The target is the protein-export chaperone SecB from Lachnospiraceae.

Target sequence: MRCEIEIQNTFDIQVKKSMNENRARVSLTLKVNAENKEAPFELEIKVVSDFKWEDMDENMVNSMLNVNAPALLLGYMRPIVSSITNSSALPVYNIPFINFKE

Starting antibody Fv, numbered sequentially along each chain: VH: EVKLHQSGAELVNPGASVKISCKAPGYTGIDLNFEWVKQRPGHGLEWIGEIDIETGETNYNEKFKDKATFTADTSSNTAYMQLSSLTSDDSAVYYCAKEGFRYWGQGTTVTVSS VL: DIELTQSPSSMYASLGERVTITCKASQDALLMVNWFQQKPGKSPKTLIYHASRLMDGVPSRFSGSGSGQDYSLIISSLEFEDMGIYYCLQTVIEESTFGGGTKLELK

Predicted structure:
């Protein structure tokens, strides 16, 4: 009997806006199986980028930082996760579609 | 669980310097950032600044820019804060924190004698 | 910087009572708000991060809510061990700032 592997993941977003410039640092952290000691692997990946803007209204900046930036960072994260899991004896893990709009 | 261990209490003379350490033994996460906070009775909590222990990048609260100096030892996962030119206003409990203030150290009491 | 205004500054509540503590930011904090508890002589203990996410080991009677400039910490049914001072903090701006605290005492 083959056992099913249940993959648990948690995403954490950090936004840190500059005091003096129209710039922010956004990070997206993925934790896979961090709370499951029975899992075959544990993975933690953080992708960070700086974002800059000019003459954007506050609502557009907030939307960019809360939705667009995490979505972009997720796009960078996907091939990293796939490559790490695919090059090992572990099941391949592909990140599902994530909606950051809350 | 992340546990942060800070160096012990300090009793120092005015004008001296003190160096506080914060260590994350057994930390297996990838967050290399340490935060520093000052707490005084009647003054609440104040953010002093932060250091990325891998790159050495620091960010200081302007109020503390001439008071605090951050250093780090990446190999031991330890952050340091040196406080200089101590006065009675520097008597406080100092905390380190990690993972965006999700985990806190036990605090280091600094007492500047009169 | 972002100013955080906590309300109330202190309160009395009975065991089993629902307690709500509020934190108002001077500008949008983008959900980058933590809540922590501090008991006398002890270090801070984070309860809630990212506005509403519960730290491991924190009882489910604690919850956080809010968005934009308005955030709340809720204790659904107060227990004796919940006495202490509660703080909010924001991490959305490089210079993190803290609320003034809310002292919670039993009647």
């Amino acid at each position: 009997m083959r056992c099913e592997i249940e993959i648990q993941n948690t995403f954490d977003i950090q936004v840190k806006k500059s005091m003096n410039e129209n710039r922010a640092r956004v990070s997206l952290t993925l934790k896979v199986n961090a709370e499951n000691k029975e899992a075959p692997f544990e993975l933690e990946i953080k992708v960070v980028s700086d974002f800059k803007w000019e003459d954007m209204d506050e609502n557009m900046v907030n939307s960019m930082l809360n939705v667009n930036a995490p979505a972009l960072l997720l796009g960078y994260m996907r091939p990293i996760v796939s490559s790490i899991t695919n090059s090992s004896a572990l099941p391949v893990y592909n990140i599902p579609f994530i909606n950051f709009k809350e | 669980e992340v546990k942060l261990h800070q160096s012990g209490a300090e009793l120092v003379n005015p004008g001296a310097s003190v160096k506080i350490s914060c260590k994350a033994p057994g930390y297996t996460g990838i967050d290399l950032n340490f935060e520093w906070v000052k707490q005084r009775p009647g003054h609440g909590l104040e953010w002093i600044g932060e250091i990325d222990i891998e790159t050495g990048e620091t960010n200081y609260n302007e109020k503390f820019k001439d008071k605090a100096t951050f250093t780090a030892d990446t190999s031991s996962n330890t952050a340091y804060m040196q406080l200089s030119s101590l006065t009675s206003d520097d008597s406080a409990v100092y905390y380190c924190a990690k993972e965006g203030f999700r985990y806190w150290g036990q605090g280091t009491t600094v007492t500047v004698s009169s | 910087d972002i100013e955080l205004t906590q309300s109330p500054s202190s309160m009395y509540a009975s065991l089993g009572e629902r307690v709500t503590i509020t934190c108002k930011a001077s500008q949008d904090a983008l959900l980058m708000v933590n809540w922590f508890q501090q008991k006398p002589g002890k270090s801070p203990k984070t309860l809630i991060y990212h506005a509403s996410r519960l730290m491991d080991g924190v009882p489910s009677r604690f919850s956080g809510s809010g968005s934009g400039q308005d955030y709340s910490l809720i204790i659904s049914s107060l227990e004796f061990e919940d006495m202490g001072i509660y703080y909010c903090l924001q991490t959305v701006i490089e210079e993190s700032t803290f609320g003034g605290g809310t002292k919670l005492e039993l009647k």

Every structure and effect described here comes from prediction, and no binding was measured.

## Variant 1: CDR-H1

Heavy I30L and D31N leave computed binding about level. Leucine covers target E44, I45 and K46 just as isoleucine does. Asparagine gives up the aspartate's salt bridge to target K46 and only grazes it and Q14, while the bridge from light R53 to target D12 also disappears. Neither bridge seems indispensable here. The starting design remains the template.

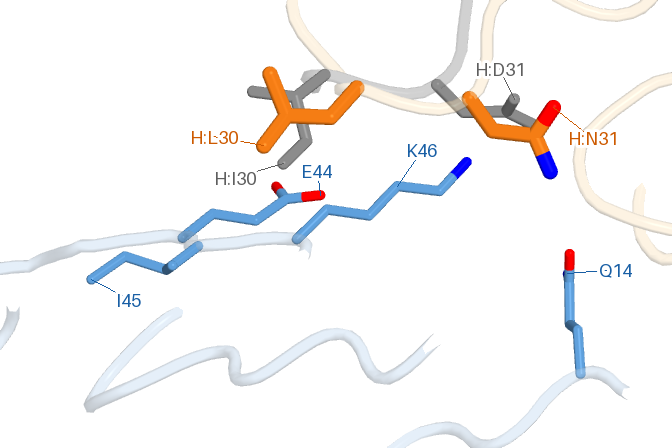
Heavy I30L and D31N beside target Q14, E44, I45 and K46, with old side chains gray, new ones orange and target residues blue. Only one of the repeated predictions is pictured each time, with dashes for its possible hydrogen bonds; the text follows the consensus of the predictions, so the two can differ.

## Variant 2: CDR-H1 and light framework

Heavy D31V with light Y49F is predicted to diminish binding sharply. Valine cannot pair with target K46, and phenylalanine removes the hydroxyl from a ring that brushes target D12. No reliable pose emerges, so the new contacts are unknown. Since asparagine is tolerated at heavy 31, lost charge alone seems an insufficient explanation.

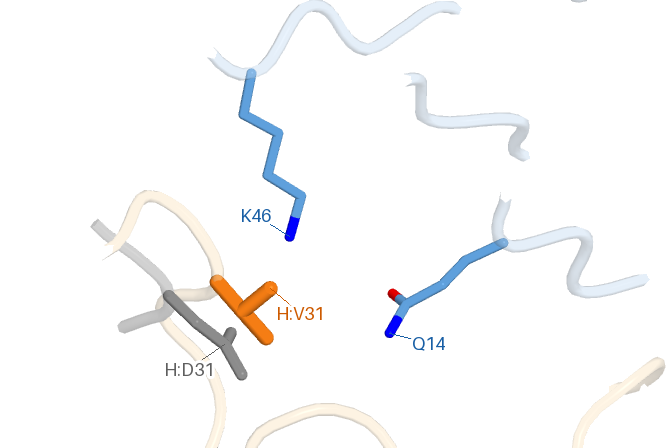
Heavy D31V near target Q14 and K46, overlaid on the template's pose.

## Variant 3: CDR-L2

With light R53F alone, computed binding goes far down. The arginine hydrogen-bonds to the backbone of target F11 and forms a salt bridge with D12. Phenylalanine can do neither, and the model finds no convincing placement. Variant 1 copes without the bridge, so the backbone bond may be the more important loss.

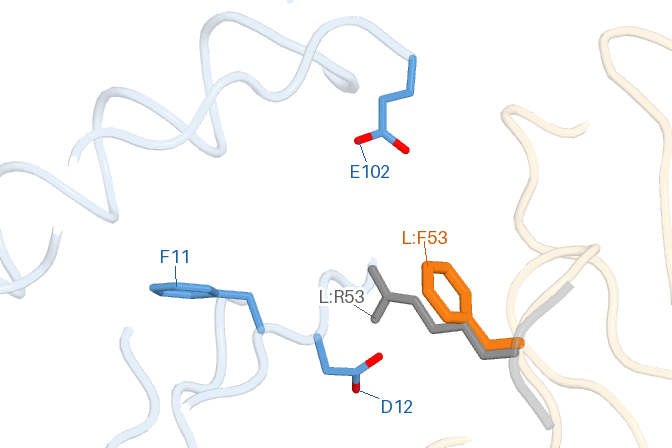
Light R53F with target F11, D12 and E102.

## Variant 4: CDR-L2

The predicted effect of light H50K is strongly negative. Histidine makes only glancing contact with target D12, I13 and E102. Lysine might look suited to those acidic neighbors, yet the pose becomes uncertain, and such light contacts do not explain why.

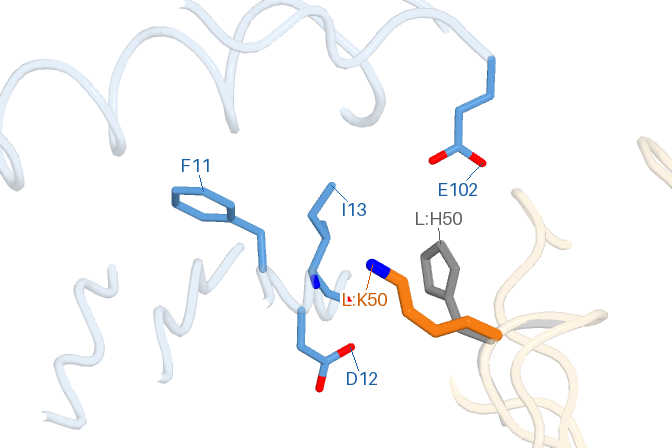
Light H50K near target F11, D12, I13 and E102, overlaid on the template's pose.

## Variant 5: CDR-H2 and the light loops

Combining heavy E50I with light L30N, R53V and V92Q sends computed binding steeply down. Heavy E50 can no longer pair with target K16, nor light R53 with F11 and D12. Polar amides also replace light L30, which rests on helix residues N62 and L65 of the target, and light V92, which lies against target K17. No dependable pose results, and any of these edits could contribute.

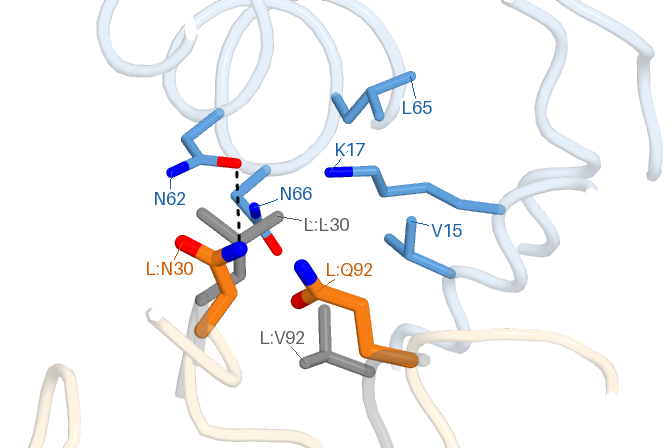
Light L30N and V92Q with target V15, K17, N62, L65 and N66.

## Variant 6: CDR-L1 and CDR-L3

Light M32F, T91S, I93L and E94I together are predicted to diminish binding greatly. In the template, light M32 lies on target I13 and Q14, light T91 skims V15 and K16, light I93 covers K17 and M19, and light E94 pairs with R23. The edits reshape this whole surface and remove its charge pair, but without a trustworthy pose the cause stays open.

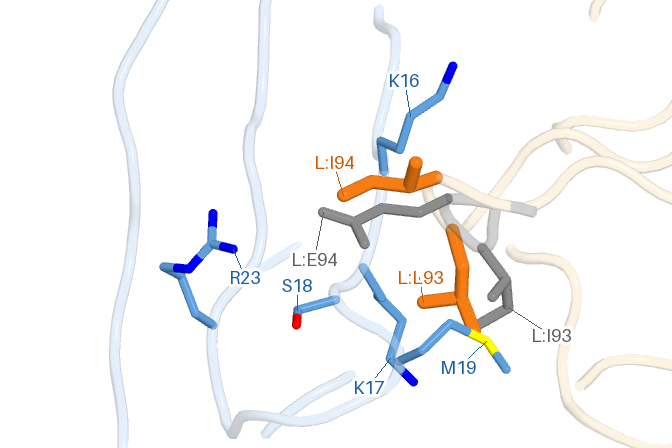
Light E94I and I93L near target K16, K17, S18, M19 and R23, overlaid on the template's pose.

## Variant 7: heavy acids and CDR-L3

For heavy E35G and E50D with light V92K and E94T, the predicted effect is large and negative. Both heavy glutamates sit near target K16; one loses its side chain and the other is shortened. Light 92 brings a positive charge beside target K17, and light 94 loses its acid for R23. A poorer match to this basic patch is plausible, though the pose is too uncertain to confirm it.

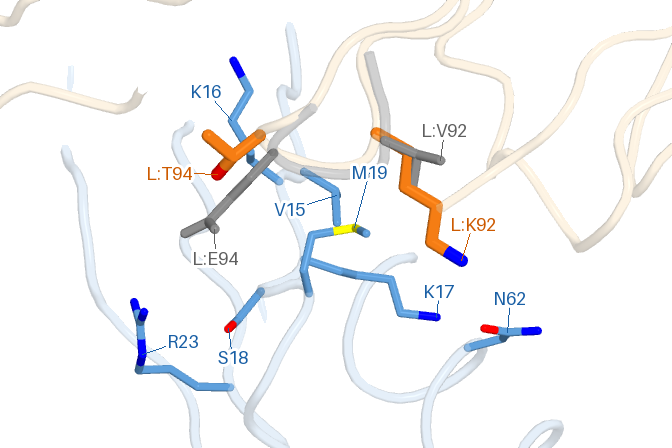
Light E94T and V92K near target V15 through M19, R23 and N62, overlaid on the template's pose.

## Variant 8: CDR-L1

Light L31D makes no appreciable difference to computed binding. Leucine only brushes target E102, and aspartate has no consistent partner, suggesting that this side chain contributes little. The edit is not kept.

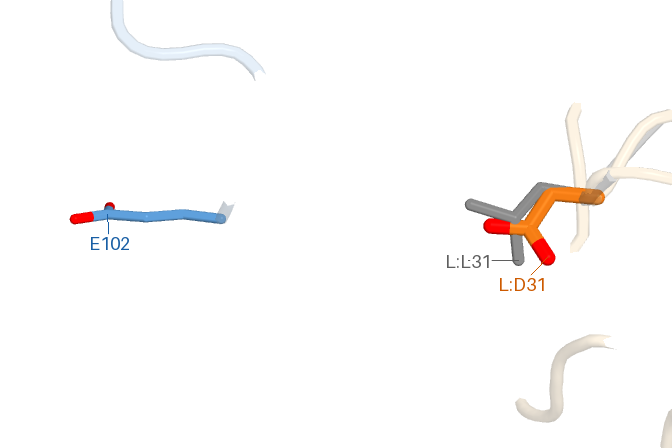
Light L31D beside target E102.

## Variant 9: CDR-L1 and light framework

Computed binding goes down heavily with light L31Y and Y49L. The original side chains only skim target E102 and D12, respectively, and the variant cannot be placed reliably. The contacts offer little explanation. Variant 2 also replaces light Y49 and fares badly, so that tyrosine may support the site, but neither variant isolates it.

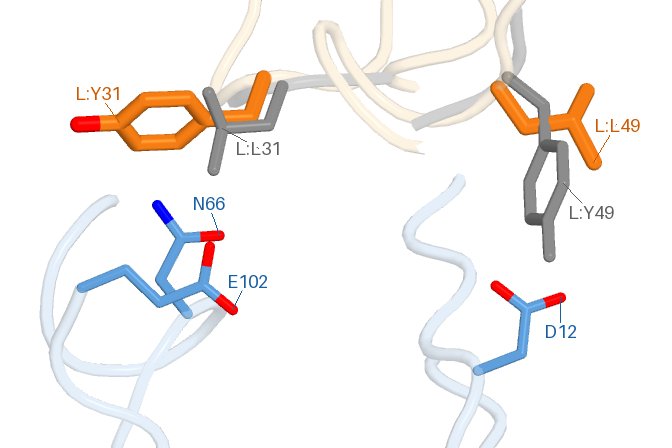
Light L31Y and Y49L near target D12, N66 and E102, overlaid on the template's pose.

## Variant 10: CDR-L1 and CDR-L3

Light M32Q with V92F is predicted to boost binding. Methionine lies on target I13 and Q14, whereas glutamine contacts Q14 and V15 and hydrogen-bonds to the V15 backbone. Light F92 keeps the packing and main-chain hydrogen bond with target K17, and its larger ring also reaches V15, N62 and L65, spanning strand and helix. Either edit could supply the gain, and both enter the template.

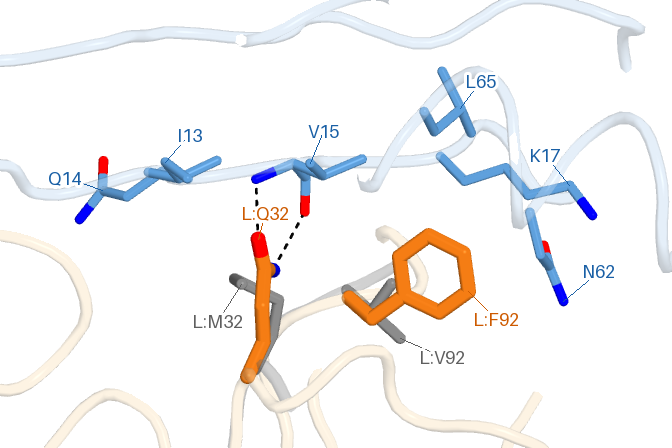
Light V92F and M32Q with target I13, Q14, V15, K17, N62 and L65.

## Variant 11: the light loops

Light Q27K, Q32L, D56K and T91Y have a strongly negative predicted effect. The lysines look electrostatically reasonable, since light Q27 grazes target E58 and light D56 sits near target E35. However, leucine cannot make glutamine's bond to target V15, and tyrosine adds bulk beside V15 and K16. Crowding is possible, but there is no credible pose to inspect.

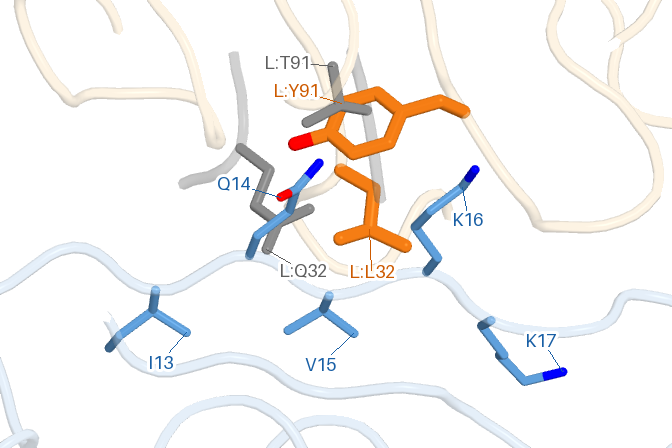
Light Q32L and T91Y with target I13 through K17.

## Variant 12: CDR-H1

Computed binding holds steady with heavy G29R and I30V. Glycine lies at the fringe of target E44, but arginine finds no lasting partner. The shorter valine keeps target E44 and K46 while letting go of I45, and light Y49 settles against target D12. Heavy 30 appears to accept several aliphatic shapes. The template is unchanged.

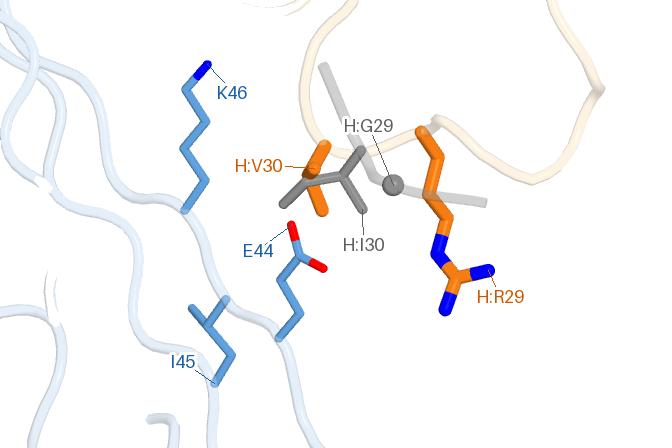
Heavy I30V and G29R with target E44, I45 and K46.

## Variant 13: CDR-H1, CDR-H3 and CDR-L3

With heavy I30V, N33E and F101Y plus light E94I, computed binding goes up. Heavy 33, previously without a steady partner, now forms a salt bridge with target K16. Light I94 gives up the bridge to target R23 but packs along K16, K17 and S18, retaining the main-chain bond to K17. Heavy V30 again releases target I45, heavy 101 has no stable contact before or after, and light D56 no longer crowds the like-charged target E35.

The new charge pair and packing are plausible contributors, though E94I also appears in the much poorer variant 6, so context matters. All four edits join the template.

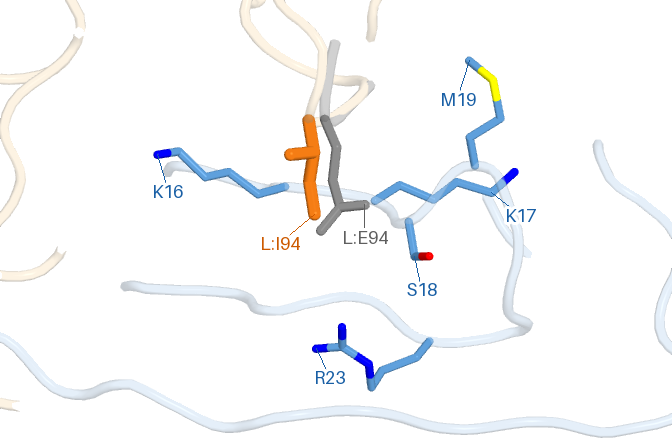
Light E94I with target K16, K17, S18, M19 and R23.

## Variant 14: CDR-H2 and CDR-L3

Heavy E57Y with light T91D, I93T and I94P is predicted to diminish binding severely. Tyrosine removes the acid paired with target R25, aspartate puts a charge near target V15 and K16, and threonine offers less nonpolar surface to K17 and M19. Proline lacks a backbone NH and may disrupt main-chain pairing with target K17. With the placement unresolved, these remain inferences.

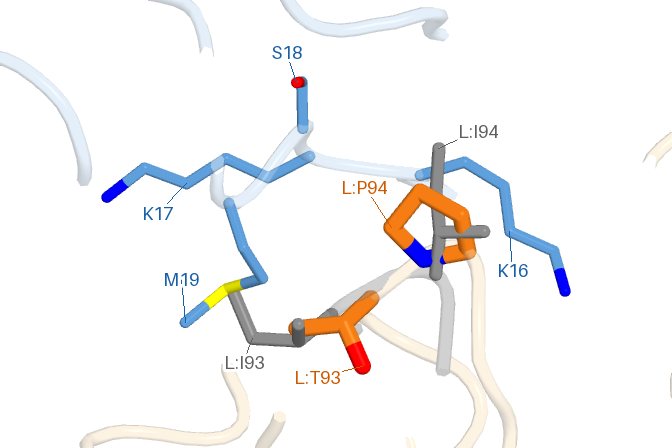
Light I94P and I93T with target K16, K17, S18 and M19.

## Variant 15: CDR-L1

The predicted effect of light Q32F is neutral. The ring loses the hydrogen bond to target V15 but covers I13, Q14 and V15, while light D56 again approaches target E35. Broader packing may offset the lost bond, which is apparently not essential. The template keeps glutamine.

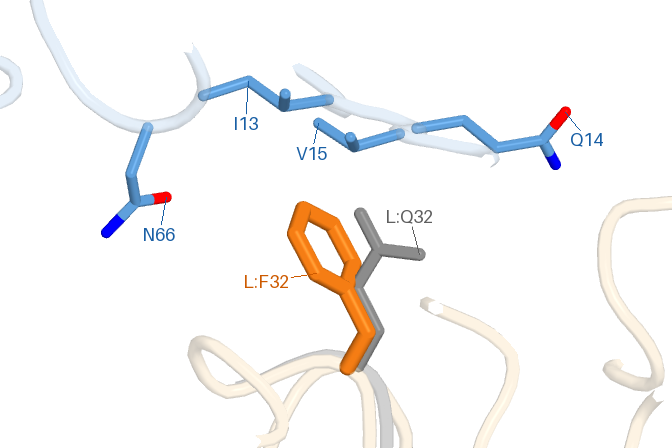
Light Q32F with target I13, Q14, V15 and N66.

## Variant 16: CDR-H1

Heavy D31L takes computed binding down. Leucine trades the salt bridge with target K46 for faint contacts with Q14, S27 and V48. Heavy E33 also loses its bridge to target K16, and relief of the repulsion between heavy E99 and target E44 evidently does not compensate. Alongside the asparagine and valine variants, this suggests that heavy 31 prefers a small polar residue.

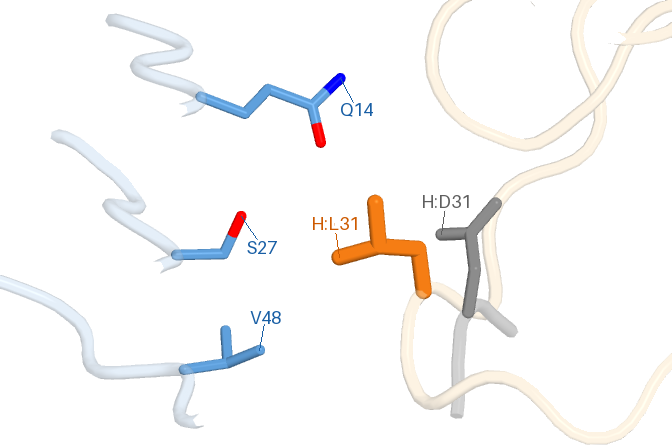
Heavy D31L near target Q14, S27 and V48, with the template overlaid on the new pose.

## Variant 17: CDR-L3

On its own, light I93F is predicted to boost binding. Its partners remain target K17 and M19, so the contacts do not reveal the reason directly. A broad ring may fit the lysine's aliphatic stem and the methionine better than isoleucine does. The edit is kept.

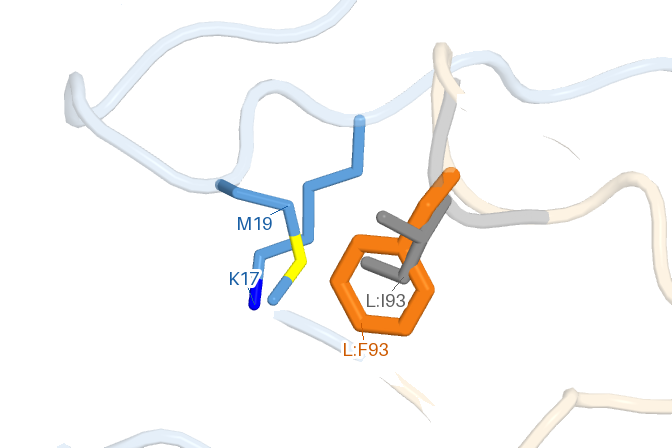
Light I93F against target K17 and M19.

## What the predictions favor

Variant 17 is the best design overall, with a confidently modelled interface and far better predicted binding than the start. It carries heavy I30V, N33E and F101Y, and light M32Q, V92F, I93F and E94I.

Final sequence: VH: EVKLHQSGAELVNPGASVKISCKAPGYTGVDLEFEWVKQRPGHGLEWIGEIDIETGETNYNEKFKDKATFTADTSSNTAYMQLSSLTSDDSAVYYCAKEGYRYWGQGTTVTVSS VL: DIELTQSPSSMYASLGERVTITCKASQDALLQVNWFQQKPGKSPKTLIYHASRLMDGVPSRFSGSGSGQDYSLIISSLEFEDMGIYYCLQTFFIESTFGGGTKLELK

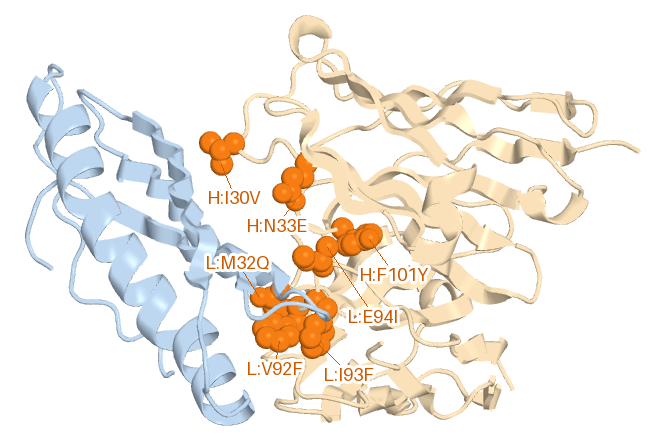
The final complex, with the target pale blue, the binder pale orange and side chains that differ from the start as orange spheres.

The predictions favor hydrophobic cover over target V15 through M19: phenylalanines at light 92 and 93 and isoleucine at 94, with main-chain bonds from 92 and 94 to target K17. Light 32 can be glutamine or phenylalanine, light L30 rests against the target helix, and heavy 30 takes an aliphatic side chain.

Around that surface, they favor complementary charges: heavy E33, E35 and E50 for target K16, heavy E57 for R25, heavy D31 for K46, and light R53 and heavy R102 for D12, with light R53 also bonding to the target F11 backbone.

The clearest things to avoid are phenylalanine at light 53, lysine at light 50 and an aliphatic residue at heavy 31. Replacing light Y49, light T91 or heavy E50, or putting proline at light 94, also looks risky for predicted binding, although those edits appear only in combinations.